The target is a DUF83 domain-containing protein.

Target sequence: MSRLLNILYNYEIVSQNDTKTIWVTELSRCLRRSYLMRKEGKTKVGLNEAMKMHIGTGLHMRLQSLLRKHGFETEVRVQRKTALGFQIVGRIDVYDKEENTIYELKYTHNDKLDSVRLNNYLRQLNYYIEMANAMKGYLVIVHADGSVEEIKRDWAETDLEKRTNAYGIYVDENILPPRKNRPDAECIECPFYNFCWGNRNGVRQ

Starting binder sequence: SEEAKEERKAQLEFIKLYKEVKELEENGEESDDEEVKEVRALMDELDEDDFDDGQDRALAIFDKYYKRKKKKRK

Backbone model:
Amino acid sequence: MSRLLNILYNYEIVSQNDTKTIWVTELSRCLRRSYLMRKEGKTKVGLNEAMKMHIGTGLHMRLQSLLRKHGFETEVRVQRKTALGFQIVGRIDVYDKEENTIYELKYTHNDKLDSVRLNNYLRQLNYYIEMANAMKGYLVIVHADGSVEEIKRDWAETDLEKRTNAYGIYVDENILPPRKNRPDAECIECPFYNFCWGNRNGVRQ
Amino acid sequence: SEEAKEERKAQLEFIKLYKEVKELEENGEESDDEEVKEVRALMDELDEDDFDDGQDRALAIFDKYYKRKKKKRK
């Protein structure tokens, strides 16, 4: 493998080390994955996932730069504290102050987004809408063929505080969150797939 | 607040009980512990197929557990 590819494929996700600070991106997906990544501190992703993350980051930077020129705010921090003392922190991709509207930008290689990832993206959007007291928000999905989808959500109360408290306790008390009952599309791409599903005996029970 | 402290304690107790129930299920074992039995019964009430993932189900089970625990204190 060339030196260029070795550099590009060396992608690590750095996790928050303050056990009382919890990111919306941790809450929006499998809590067990988020817990394991946090306990590792730095998680090296697979080679194909590294390139997907570079592409997604590039899209975000380019589109956000353009939108800032048109008066949109980008990378907007929001935060909230739960009754149990956990600090929830998020970073909103795009905010339209004039319409009090959130836009969450996602890139996908797939022609059709699976229901698991779609639900995770919508959960993330719904949490941002609630936290920011936005009137509405859009999940904007950009596909590899250049097609774009929009999915609208209006402000609604969510399970944000309950899910934050549960995850916060898992992290704070060093308790592994429960595994899913069976692997799904999220598990297939998870760096901890073998930890969760690689049974020593290899026998389903 | 005092209510927050009680909720945190209850949630931690539930997390430990839920983990124990899942381990017993994997081993095909039963327990005489009344709280373990209660959590098992709540799991039976909430069909896995009604939830996108098991963590949403676990939150729903906790909700029922906590409501029952508050009722017993009163």

All structures and binding outcomes here are computed predictions, and none has been measured.

## Mutant 1

Q: What does R8K, in the binder's first helix, do?

A: Computed binding goes down. Binder Arg8 forms salt bridges with target Asp172 and Glu173. Lysine still rests against target Leu84 and Ile169 but bridges only to Glu173, which may explain the loss.

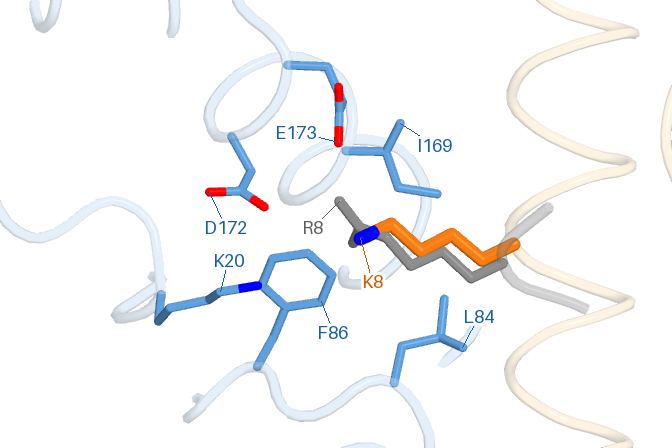
R8K, with the old side chain gray, the new one orange, and target residues including Asp172 and Glu173 blue. In every panel, a dashed line is a polar contact in that particular model; the text goes by what most predictions agree on, which may be fewer bonds.

## Mutant 2

Q: How does E7A/E26T/D52E/D53L fare?

A: It scores far below the parent sequence, still the starting binder. No reliable bound structure emerges. In the parent, binder Asp52 hydrogen-bonds to target Asn119 and the other three residues only graze the target, so the contacts single out no cause.

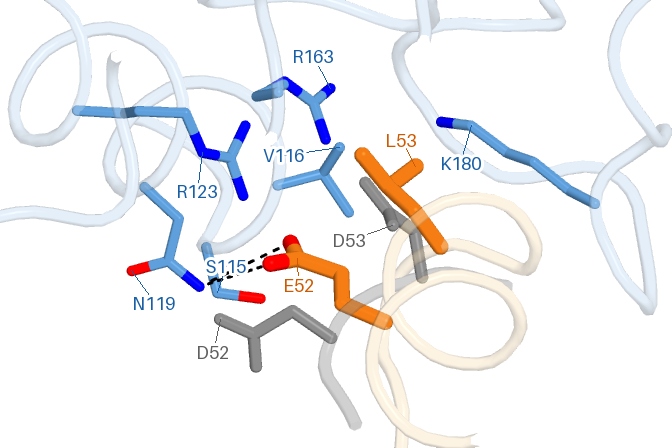
D53L and D52E, with target Asn119, Arg123, Arg163 and Lys180.

## Mutant 3

Q: What follows from R8I/Q11F/I15V/E48L?

A: Predicted affinity is lower. Binder Ile8 cannot form arginine's salt bridges, the smaller Val15 only brushes target Tyr170 and Ile175, and binder Leu48 loses a hydrogen bond to target Asn181. These losses probably outweigh the new packing of binder Phe11 against target Ala166 and Tyr170.

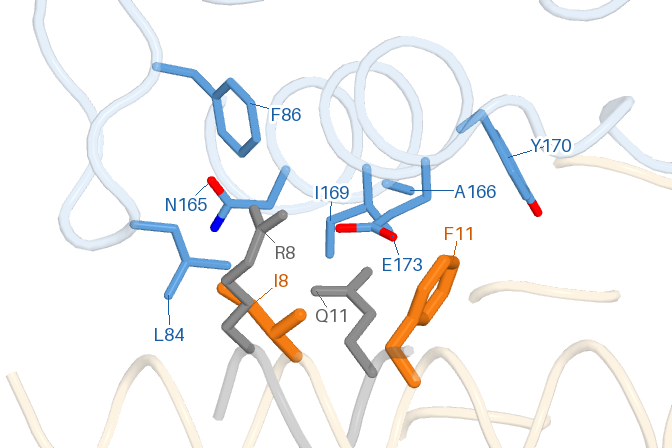
R8I and Q11F, with target Leu84, Ala166, Ile169 and Tyr170.

## Mutant 4

Q: Where does D52E/L59K/D63E leave the design?

A: It brings a large predicted loss, and the complex cannot be modelled with confidence. In the parent's third helix, Leu59 lies against target Arg163 and binder Asp63 pairs with target Lys162. A lysine beside those positive charges may be repelled, though this mutant does not isolate it.

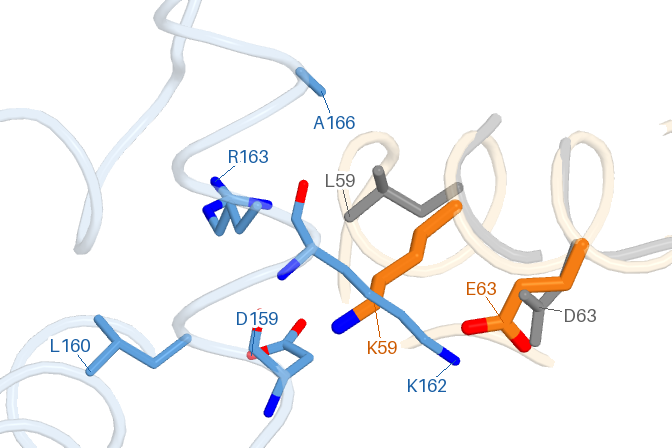
L59K and D63E laid onto the parent's pose, with target Lys162 and Arg163.

## Mutant 5

Q: What is the effect of R8Y?

A: Computed binding goes up, and this becomes the parent sequence. Binder Tyr8 replaces the salt bridges to target Asp172 and Glu173 with hydrogen bonds, while packing against target Phe86 as well as Leu84 and Ile169. An aromatic ring with a polar tip seems to suit this partly greasy, partly acidic site.

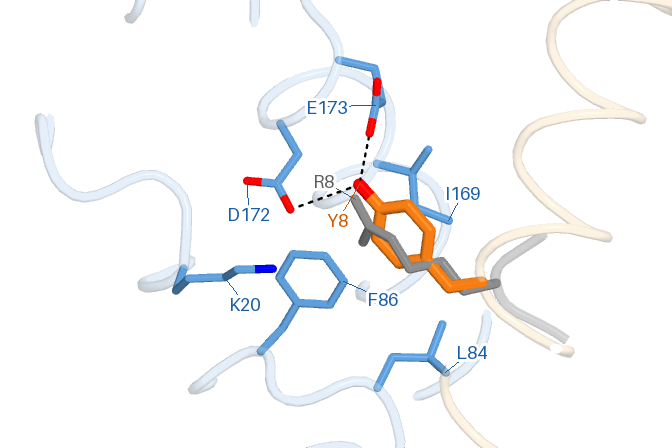
R8Y, with target Leu84, Phe86, Asp172 and Glu173.

## Mutant 6

Q: How does I15L compare with its parent?

A: It scores below the parent sequence. Binder Leu15, in the first helix, keeps target Ile169 and Tyr170 but loses Ile175. The two side chains are the same size, so their branching probably matters here.

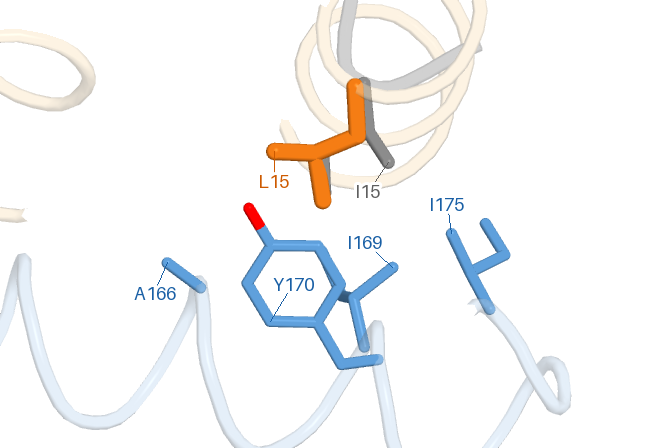
I15L, with target Ile169, Tyr170 and Ile175.

## Mutant 7

Q: What does the charge reversal E48K do?

A: Predicted affinity stays about the same, and the change is not kept. Glu48, in a binder loop, hydrogen-bonds to target Asn181, whereas lysine hardly reaches it. That bond appears to contribute little.

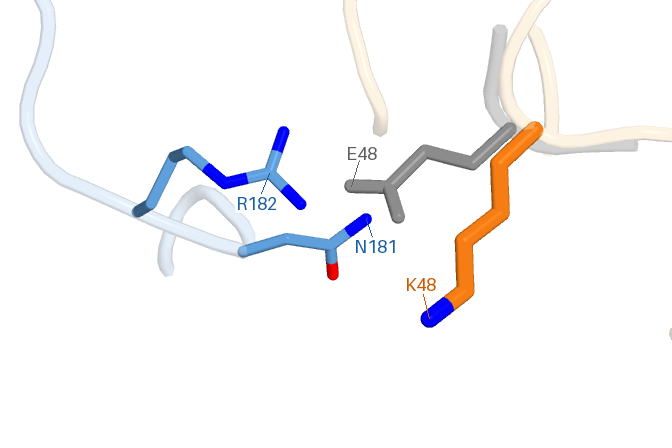
E48K, with target Asn181 and Arg182.

## Mutant 8

Q: What happens with Q11M/L12K/G54P/K67P?

A: The result is a predicted gain, and all four changes enter the parent sequence. Binder Met11 adds packing against target Ala166, and binder Lys12 gains a salt bridge to target Glu173. Where glycine had no lasting contact, binder Pro54 nestles against target Pro178, Arg179 and Lys180, while binder Pro67 stays off the interface. Binder Gln55 also gains a hydrogen bond to target Tyr170. No single change can take the credit.

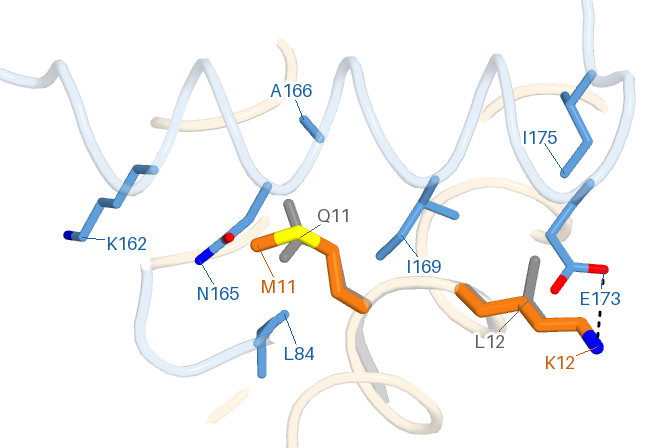
Q11M and L12K, with target Ala166, Ile169 and Glu173.

## Mutant 9

Q: How does Y8H/M11T/D53E turn out?

A: Computed binding drops sharply. Binder His8 loses target Phe86 and the hydrogen bonds to Asp172 and Glu173, and binder Thr11 retains only target Ile169. A new salt bridge from binder Glu53 to target Arg123 apparently cannot make up for the smaller side chains.

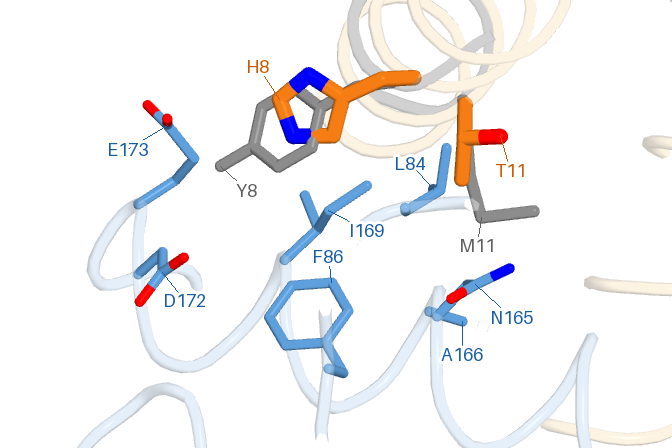
Y8H and M11T, with target Phe86, Ile169, Asp172 and Glu173.

## Mutant 10

Q: What comes of K12L/I15M/P54I/Q55E?

A: The set is computed to be unfavorable. Binder Leu12 gives up the salt bridge to target Glu173, binder Met15 trades target Ile175 for Ala166, and binder Ile54 loses target Pro178 and Arg179. Binder Glu55 keeps glutamine's contacts, so the cost may lie with the other three.

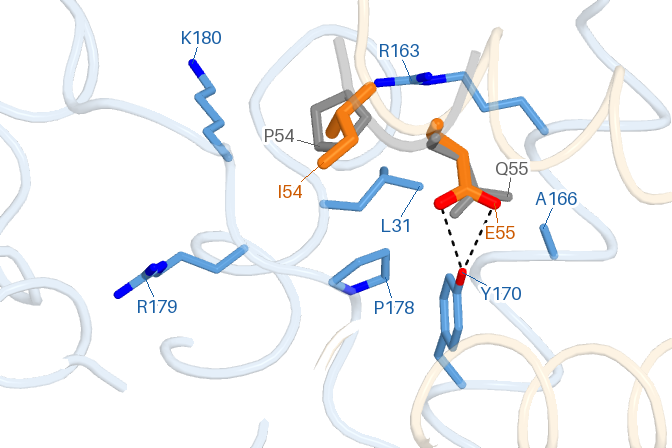
Q55E and P54I, with target Leu31, Tyr170, Pro178 and Lys180.

## Mutant 11

Q: How does the design respond to I15V/D49E/D53M?

A: Predicted affinity is much lower. In the binder's loop, Glu49 loses the salt bridge to target Arg182. Binder Met53 loses the one to target Arg163, lying instead against target Arg29, Cys30 and Arg123. Binder Val15 falls short of target Ile169. Lost charge pairing and thinner packing plausibly both contribute.

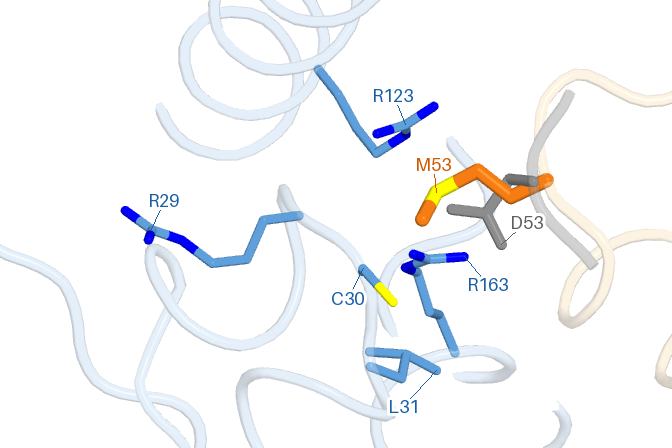
D53M, with target Arg29, Cys30, Arg123 and Arg163.

## Mutant 12

Q: What does E7H/K22A/D52E/D56S do?

A: Computed binding goes down. Binder Asp56, in the third helix, bridges to target Arg123 and Arg163, which the neutral serine scarcely contacts. Binder Glu52 picks up target Arg123 and binder His7 leans on target Leu84, perhaps compensating in part. Binder Ala22 gives up only a glancing contact.

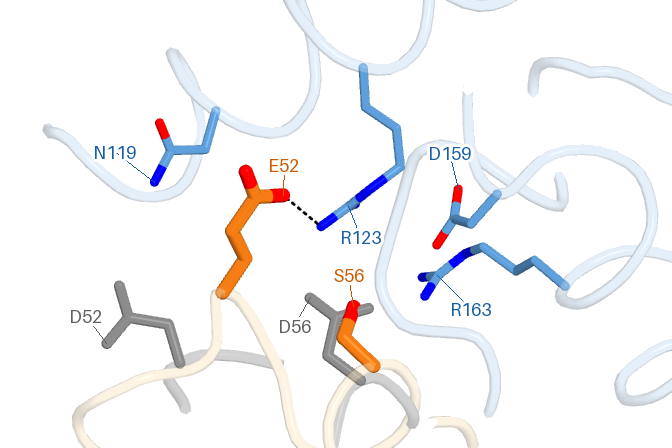
D56S and D52E, with target Asn119, Arg123 and Arg163.

## Mutant 13

Q: Where does K16R/D56S/D63Q stand?

A: It scores far below the parent sequence. Binder Ser56 again loses its salt bridges, and binder Gln63 touches target Lys162 without pairing with its charge. Binder Arg16 meets target Ile175 as lysine did. Removing two acids from this basic patch is the likely cost.

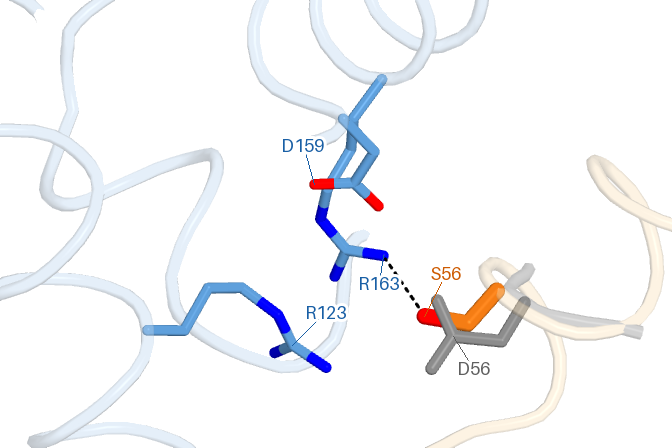
D56S, with target Arg123, Asp159 and Arg163.

## Mutant 14

Q: What is the outcome of E26Q?

A: It is a predicted loss. Neither side chain at this position in the binder's first helix holds a stable contact with the target, so the contacts do not explain the result.

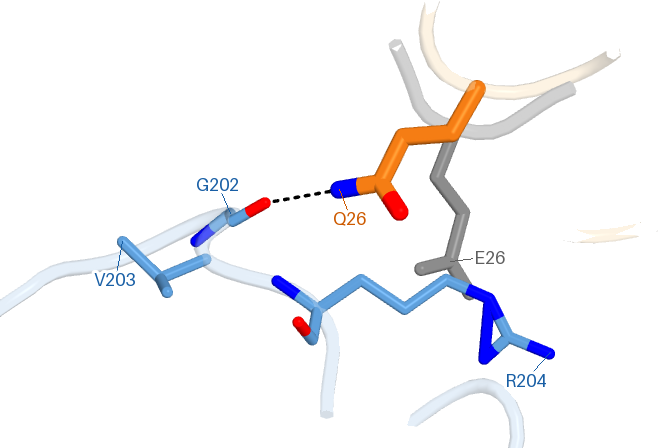
E26Q, with target Gly202, Val203 and Arg204.

## Mutant 15

Q: How does Q55D fare?

A: Computed binding is essentially unchanged, and the parent sequence stays. Binder Asp55, in the third helix, preserves the packing against target Leu31 and Tyr170 and the hydrogen bond to Tyr170. It also reaches target Pro178, with no evident benefit.

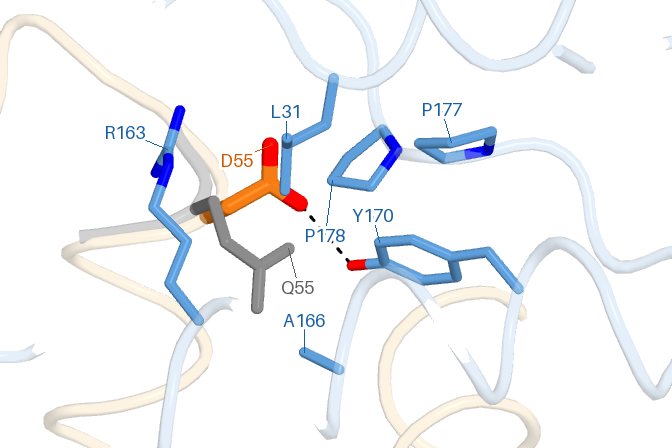
Q55D, with target Leu31, Tyr170 and Pro178.

## Mutant 16

Q: What follows from K22E/D53W/P54Y/L59K?

A: Predicted affinity is far lower, with no dependable bound arrangement. The changes remove binder Asp53's salt bridge to target Arg163, replace the well-packed binder Pro54, and put a positive charge where binder Leu59 met target Lys162. Any of these could contribute.

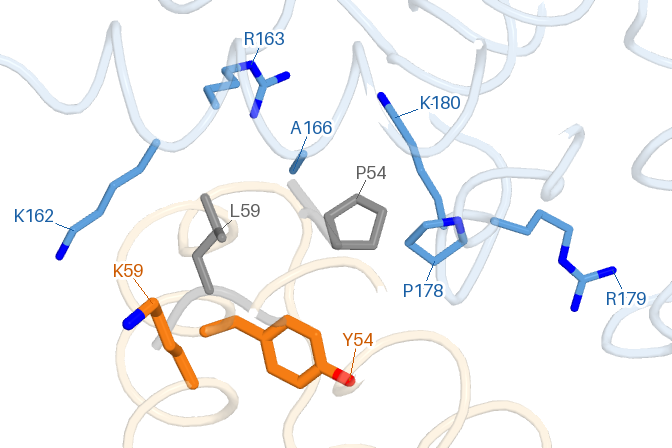
P54Y and L59K laid onto the parent's pose, with target Lys162, Arg163, Pro178 and Lys180.

## Mutant 17

Q: What does L59K do alone?

A: Computed binding falls steeply, and the binder's placement becomes uncertain. Binder Leu59 rests against target Lys162, next to Arg163, so charge repulsion and lost hydrophobic packing are likely reasons. This change could be enough to account for mutants 4 and 16.

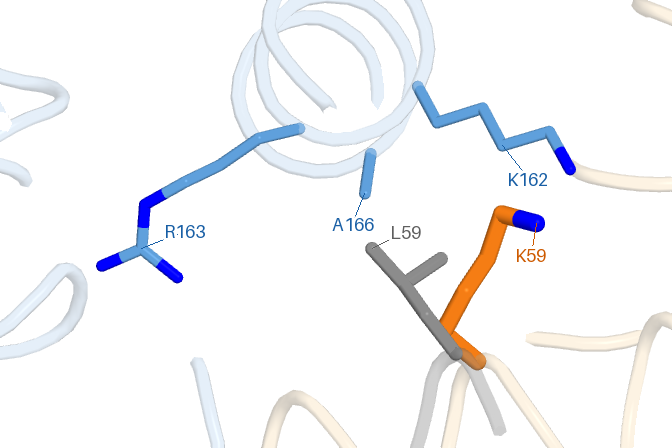
L59K, with target Lys162, Arg163 and Ala166.

## Mutant 18

Q: How does I15L/K22M/Q55D compare with its parent?

A: It scores above the parent sequence, and all three changes are kept. Binder Leu15 trades target Ile175 for Ala166, while binder Lys19 now covers target Ile175. Binder Asp55 and Tyr18 gain target Pro178, and binder Met22 has no persistent contact. I15L alone was a predicted loss in an earlier parent, Q55D alone was neutral, and K22M is untested alone, so the gain may depend on the combination.

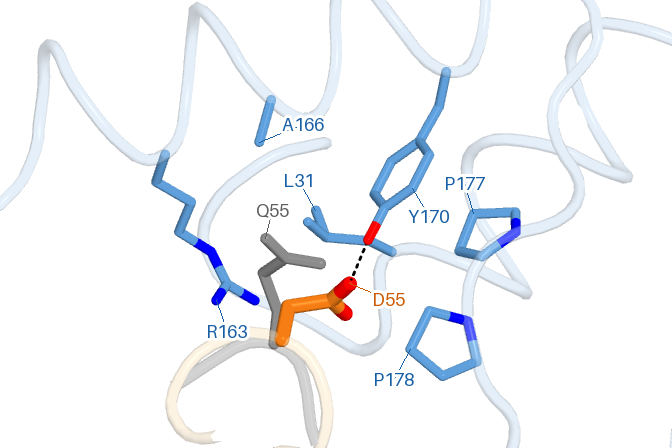
Q55D, with target Leu31, Ala166, Tyr170 and Pro178.

## What the predictions favor

Mutant 18 is the best design overall, with predicted binding far above the start and a confidently modelled interface. It carries R8Y/Q11M/L12K/I15L/K22M/G54P/Q55D/K67P.

Final binder sequence: SEEAKEEYKAMKEFLKLYKEVMELEENGEESDDEEVKEVRALMDELDEDDFDDPDDRALAIFDKYYPRKKKKRK

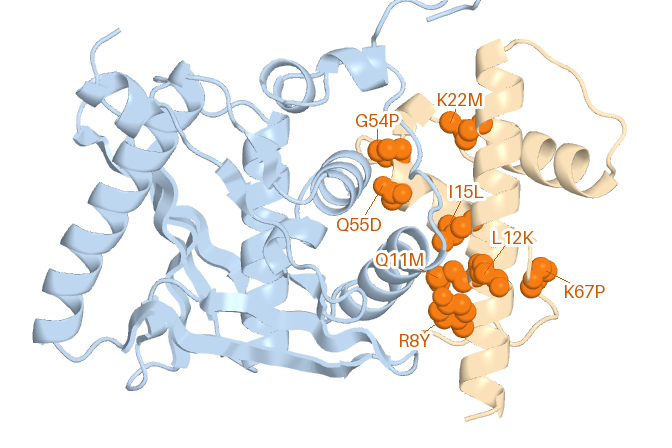
The final complex, with the target pale blue, the binder pale orange, and side chains that differ from the start as orange spheres.

Along the binder's first helix, the predictions favor side chains that cover target Ile169 and its neighbors. Binder Tyr8 has the clearest support, combining packing against target Leu84 and Phe86 with hydrogen bonds to Asp172 and Glu173. Binder Met11, Lys12 and Leu15 extend that packing, though their predicted gains come only in groups.

In and just before the third helix, they favor acids at binder positions 53, 56 and 63, facing the basic patch of target Arg123, Lys162 and Arg163, with leucine at binder position 59. Proline at binder position 54 fits against target Pro178, and glutamine or aspartate at binder position 55 supplies a hydrogen bond to target Tyr170.

Above all, the predictions argue against lysine at binder position 59. Mutants that remove those acids, put valine at binder position 15, or weaken the polar contacts of binder position 8 also show lower computed binding, although most carry other changes too.